Researcher: The target is a bacterial polyvinylalcohol dehydrogenase, possibly just one domain of it: MVSHHGGYIIHDGHIYGNHNNGWACLKLDSGEVMWSEKGVGKGSLCYADGMLYTFSEKGGKVGLVTATPDRFEMNGEFSVQGSAQSWAHPVVTGGRLYLRYADNLYCYDVKAH

The starting design is an 80-residue minibinder: SSPEERRELRIILKRMKDVLRAQGIDVEAYKEEIESIKTQRDALRLFLKFLRQNPKMQEDPEVAQLIQEMLDGYGDFWGQ

Co-folded model of the target and the binder:
């Protein structure tokens, strides 16, 4: 289930978001930085079933990041067609990521381990 | 902090107050807490407190945009 497509999401007392140098998790109550890493670079994200799907604004890359405050854990990185600015409403369901742009639907296998 | 950082903070705080007022929050009741803010990090922390107490306000695009702007400034601090 896709929960959000933008620059941040709030999940289980934490905010996960991009910034000029990558991605970070902050504790909502205090603003404490739990982790900060470059990942695939800044851009946008969506959340599904414990996983952040981080999309590079420069295009071509998706990074699968565990939605946890304990550490930055990237479970996979793969190439995709288009960029976050060109995609309309990414959808994650049934272990697959669907991206739509330029009158095409692209499907990528993102099964969690 | 630099003069530029203080100017950016003032812009962010004005916007935060405007957004909170649009949500029906009595900003004057928090006047001293808001006036004590010295960094964009502290501004974000205060705004996130309101968001936690009023989670539906993030459905307003102005709220979402403000959160992103604060995160961008916050990330410059530690994304060196």

How does it sit on the target?

Modeller: This helical binder has no reliable placement. All structures and binding effects here are predicted by computation, not measured in a laboratory. Each swap is made in the binder and compared with the baseline, the best design so far.

Researcher: What does aspartate 18 to glutamate do, in the first helix?

Modeller: It is predicted to be harmless. The acidic side chain grows by one carbon, the binder remains unplaced, and the baseline stays.

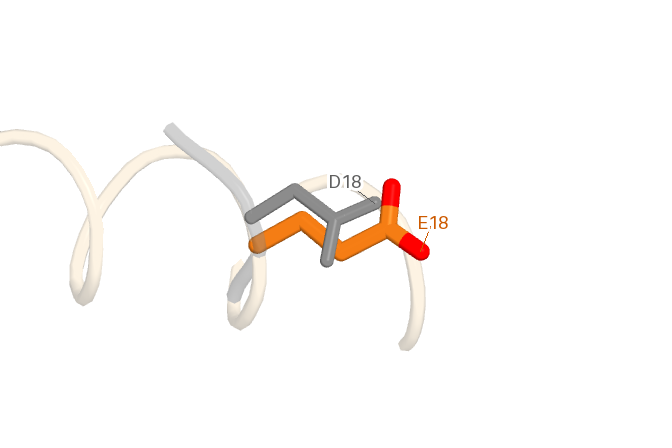
Aspartate 18 to glutamate, with the old side chain gray and the new orange; target residues, blue in close-ups, are too distant to appear. Dashes in these pictures mark polar contacts in a single prediction; some don't hold up in repeat predictions, and the text doesn't count them.

Researcher: And alanine 64 to leucine, in the fifth helix?

Modeller: That comes out behind in the prediction. Leucine adds nonpolar bulk, but neither version has a dependable pose to explain the loss.

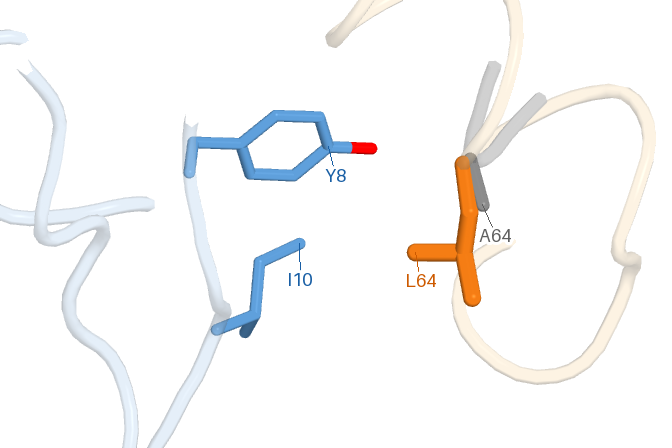
Alanine 64 to leucine, overlaid near target Tyr8 and Ile10.

Researcher: Glutamine 58 to threonine, in the fourth helix?

Modeller: A predicted loss. Threonine is shorter and branched, though with the placement still uncertain, no contact can be blamed.

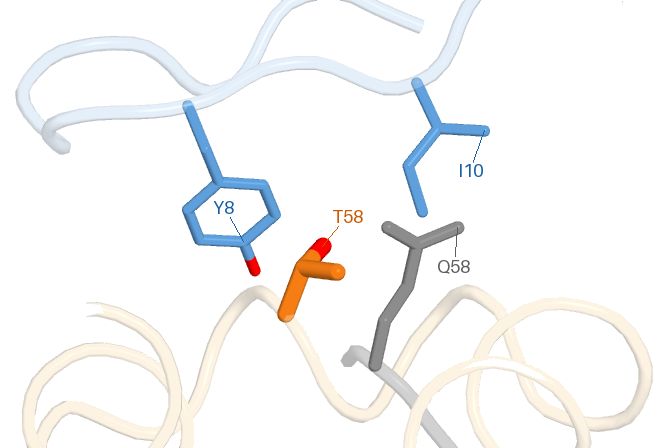
Glutamine 58 to threonine, near target Tyr8 and Ile10.

Researcher: How about arginine 45 to asparagine, in the third helix?

Modeller: The calculation disfavors it. The swap gives up length and positive charge, but again there is no settled interface to interpret.

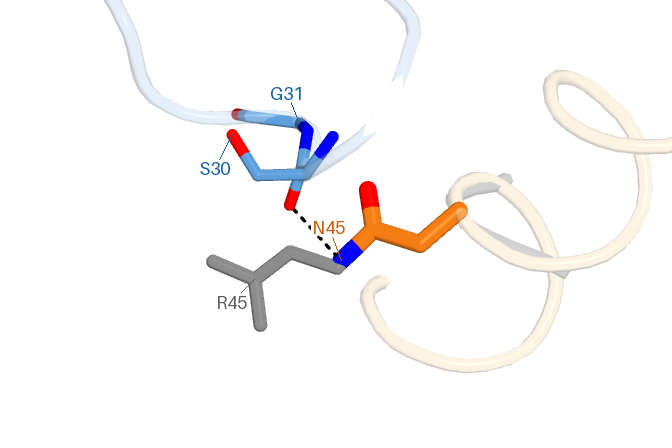
Arginine 45 to asparagine, near target Ser30 and Gly31.

Researcher: Glutamine 68 to histidine, in the fifth helix?

Modeller: It is computed to be favorable and becomes the baseline. The binder now has a defined pose. His68 hydrogen-bonds to both the backbone and side chain of target Asn18, and rests against that residue and His19. Its rigid ring, able to donate and accept hydrogen bonds, may anchor this polar patch better than flexible glutamine.

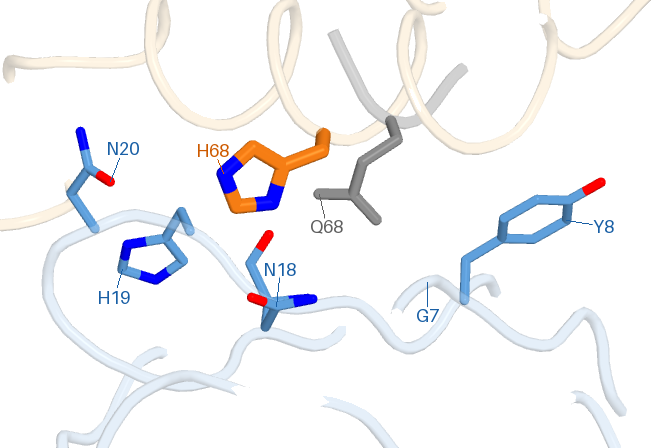
Glutamine 68 to histidine, with target Asn18, His19 and Asn20.

Researcher: Tyrosine 30 to histidine, in the second helix?

Modeller: The prediction is essentially unchanged. Neither ring keeps in contact with the target. Binder Arg52 picks up a contact with target Asp29, but the swap is not kept.

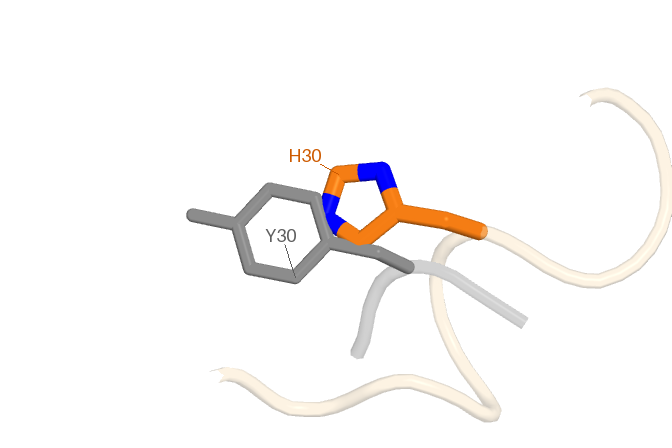
Tyrosine 30 to histidine, with no target residue close enough to draw.

Researcher: What about aspartate 72 to threonine, a helical turn beyond His68?

Modeller: A large predicted loss. Asp72 lies against target His19 and Asn20, hydrogen-bonding to the backbone and side chain of Asn20. With threonine the pose becomes unreliable. Its branch close to the backbone may crowd this loop or suit the helix poorly.

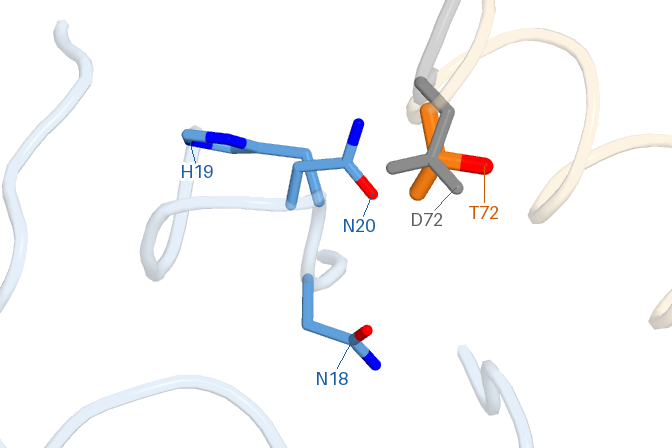
Aspartate 72 to threonine, with target Asn18, His19 and Asn20.

Researcher: Proline 61 to glutamate, early in the fifth helix?

Modeller: Neutral in the prediction, so the baseline stands. Neither residue makes a lasting target contact, which may be why the added charge matters little.

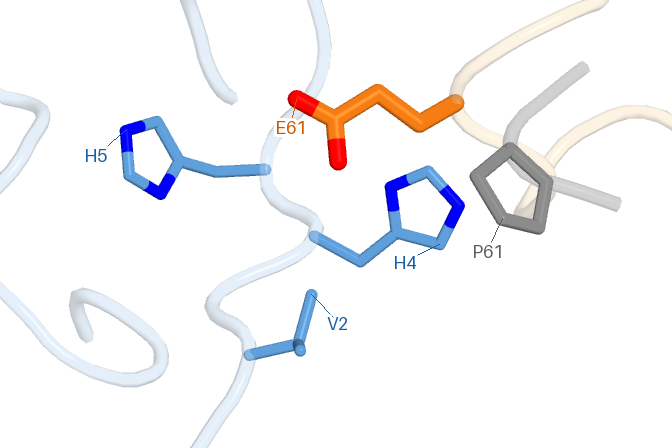
Proline 61 to glutamate, near target Val2, His4 and His5.

Researcher: Glutamine 58 to phenylalanine?

Modeller: It is computed to be strongly unfavorable. Gln58 only grazes target Tyr8 and Ile10. An aromatic ring might seem suited to those neighbors, yet the binder loses its defined placement. Threonine also fared worse here, and such faint contacts explain neither result.

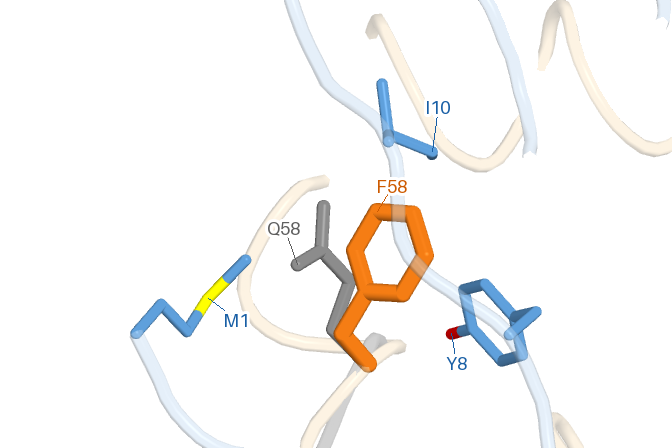
Glutamine 58 to phenylalanine, overlaid near target Met1, Tyr8 and Ile10.

Researcher: Arginine 45 to lysine together with isoleucine 67 to alanine?

Modeller: The pair comes out far behind in the prediction. In the baseline, Arg45 leans on target Asp29 and Ser30, while Ile67, in the fifth helix, meets target Tyr8 and Ile15. The variant has no dependable pose. Lysine keeps the charge but changes the tip, and alanine removes hydrophobic surface; either could be responsible.

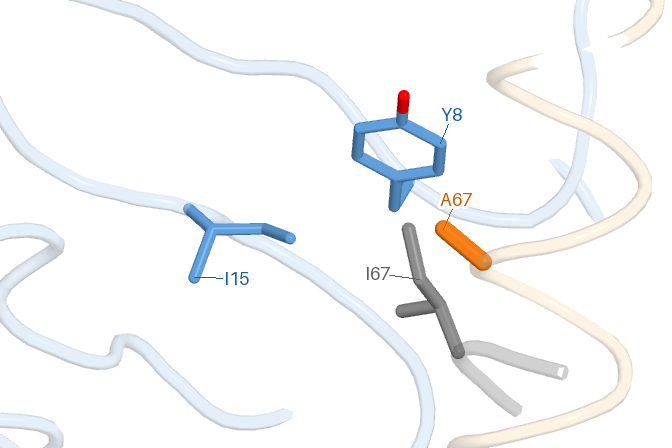
Isoleucine 67 to alanine, with target Tyr8 and Ile15.

Researcher: Leucine 71 to tyrosine, midway along the fifth helix?

Modeller: The calculation strongly disfavors it. Leu71 fits against Gly17 and Leu26 on the target's strands, and with tyrosine the placement is uncertain. Glycine's lack of a side chain probably leaves a hollow that suits leucine but not a long ring with a polar tip.

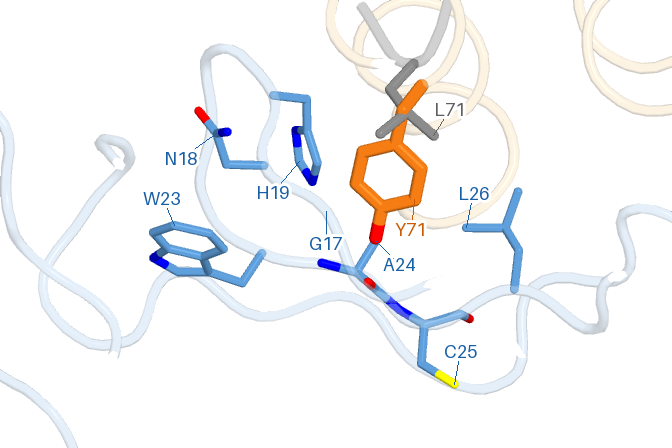
Leucine 71 to tyrosine, overlaid near target Gly17, Ala24 and Leu26.

Researcher: Suppose glutamine 58 to valine accompanies leucine 71 to tyrosine?

Modeller: That is also a large predicted loss, with no settled pose to replace the baseline contacts of Gln58 and Leu71. Tyr71 alone already does heavy damage, so all we learn about Val58 is that it does not rescue the design.

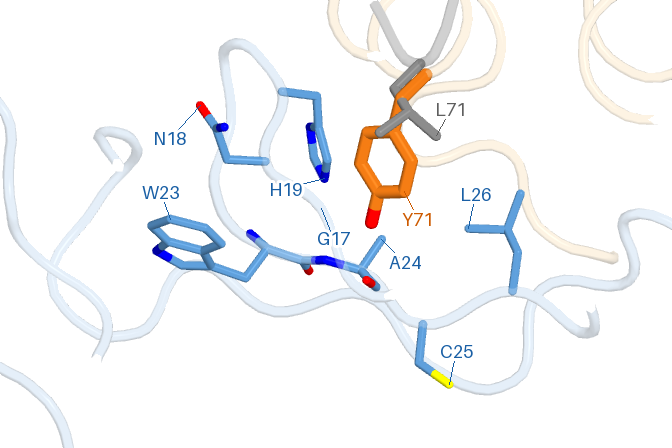
Leucine 71 to tyrosine in the double swap, overlaid near target Gly17 and Leu26.

Researcher: Glycine 75 to valine with tryptophan 78 to arginine, near the binder's end?

Modeller: A large predicted gain, and both swaps enter the baseline. Gly75 has no lasting contact, whereas Val75 brushes target His19, Ala24, Leu26, Val33 and Ser36. Trp78 covers much of that patch, plus target Asn21, while Arg78 stays clear. Binder Asp76 also gains contact and a hydrogen bond with target His19, and binder Arg41 bonds to the backbone of target Ser30.

Replacing glycine may steady the helix, and removing tryptophan may let it seat better, but neither swap can be credited separately.

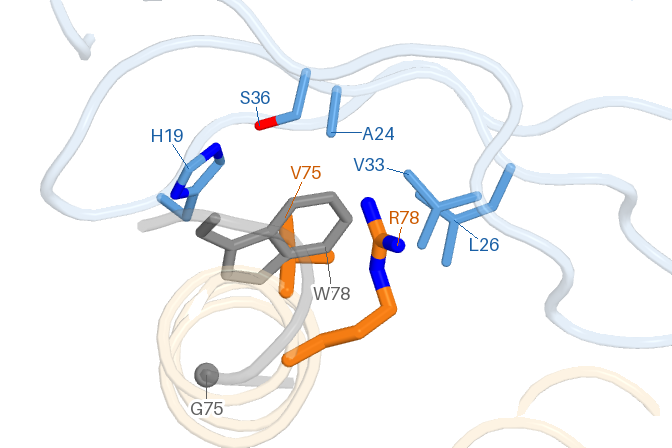
Glycine 75 to valine and tryptophan 78 to arginine, overlaid near target His19, Ala24, Leu26, Val33 and Ser36.

Researcher: Leucine 51 to aspartate, in the third helix, with tyrosine 74 to tryptophan, in the fifth?

Modeller: Together they are predicted to be very harmful. Leu51 nestles against target Tyr8 and Ile10. Tyr74 covers target Leu26 and Val33 and hydrogen-bonds to the backbone of Gly31. After the swaps, no pose is reliable. A charge on a hydrophobic patch could explain that, as could a larger ring lacking tyrosine's hydroxyl.

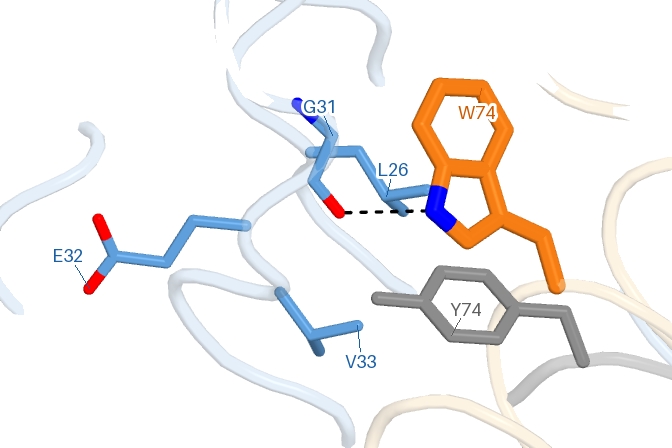
Tyrosine 74 to tryptophan, with target Leu26, Gly31 and Val33.

Researcher: Leucine 71 to glutamate?

Modeller: It falls far behind in the prediction. Leucine's fit against target Gly17 and Leu26 gives way to an uncertain placement. Burying a carboxylate is costly, and taken with tyrosine, this suggests the site needs a compact, nonpolar side chain.

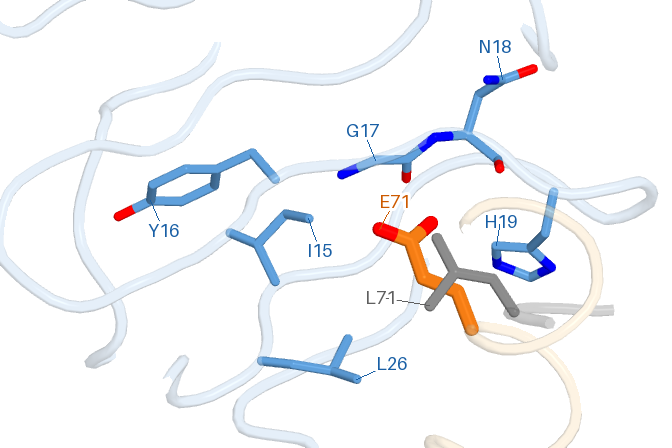
Leucine 71 to glutamate, overlaid near target Ile15, Gly17 and Leu26.

Researcher: Aspartate 72 to serine?

Modeller: This is favored by the calculation and carried forward. Ser72 keeps the contact with target Asn20 and the hydrogen bond to its backbone, giving up the side-chain bond and the contact with His19. Binder His68 shifts its packing from target Asn18 to Asn20, and Val75 settles against target His19. A small, unbranched residue may let its neighbors fit better, which would also square with threonine's loss on an earlier baseline.

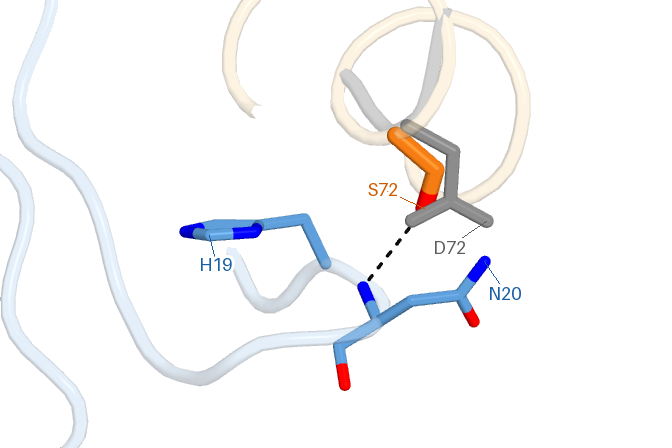
Aspartate 72 to serine, with target His19 and Asn20.

Researcher: Aspartate 76 to serine, one turn further along?

Modeller: It is predicted to be harmless, and Asp76 stays. Aspartate hydrogen-bonds to target His19 and Asn21 and rests against Asn21; serine keeps only the Asn21 bond. Binder Arg45 also loses its bond to the backbone of target Ser30. Evidently not every modelled hydrogen bond is essential.

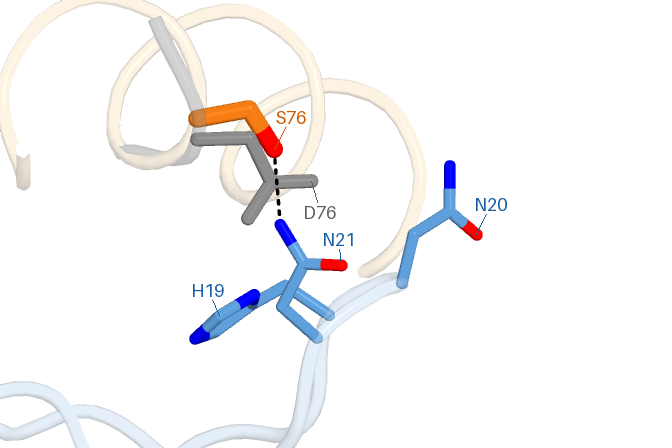
Aspartate 76 to serine, with target His19, Asn20 and Asn21.

Researcher: Serine 72 to histidine?

Modeller: It is computed to be unfavorable, so serine remains. Histidine still touches target Asn20 but bonds to its side chain instead of its backbone, and binder His68 regains contact with target Asn18. The ring may be too bulky for the close fit serine allows.

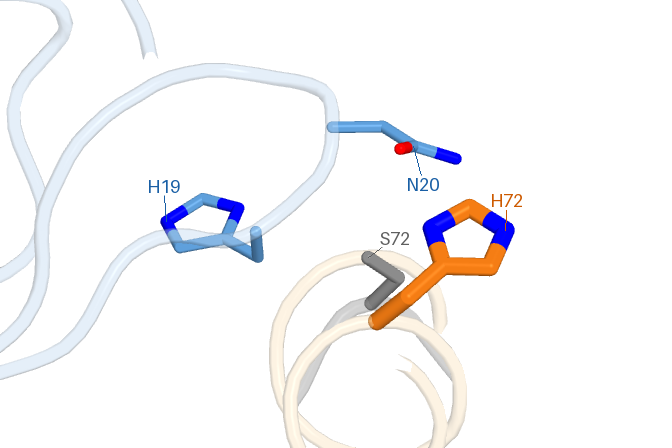
Serine 72 to histidine, with target His19 and Asn20.

Researcher: Which design is best overall?

Modeller: The one carrying glutamine 68 to histidine, aspartate 72 to serine, glycine 75 to valine and tryptophan 78 to arginine. It is far ahead of the start in the prediction, with a confidently modelled interface: SSPEERRELRIILKRMKDVLRAQGIDVEAYKEEIESIKTQRDALRLFLKFLRQNPKMQEDPEVAQLIHEMLSGYVDFRGQ

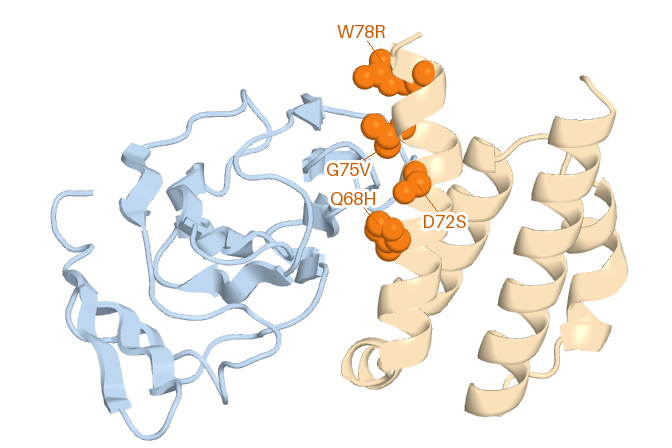
The whole final complex, with the target pale blue, the binder pale orange and side chains that differ from the start as orange spheres.

Researcher: What does this target want from a binder?

Modeller: The predictions favor two helices bringing hydrophobic side chains to the target's strands and polar ones to its loops. Binder Leu51, Val63, Ala64 and Ile67 gather around target Tyr8, and Leu48 meets target Ile15 and Leu28. Leu71 fits over target Gly17 and Leu26, Tyr74 covers target Leu26 and Val33, and Val75 meets target His19 and Ala24.

Along the target's stretch from Asn18 to Asn21, they favor hydrogen-bonding partners: histidine at binder position 68, a small serine at 72, and aspartate or serine at 76. Binder Arg45 and Arg52 reach the target backbone at Ser30 and Leu28.

They disfavor tyrosine or glutamate at 71, threonine or histidine at 72, and the tested replacements for Gln58, Ala64 and Arg45. The evidence for keeping Leu51, Ile67 and Tyr74, and for choosing Val75 with Arg78, comes from paired swaps, so their individual contributions remain uncertain.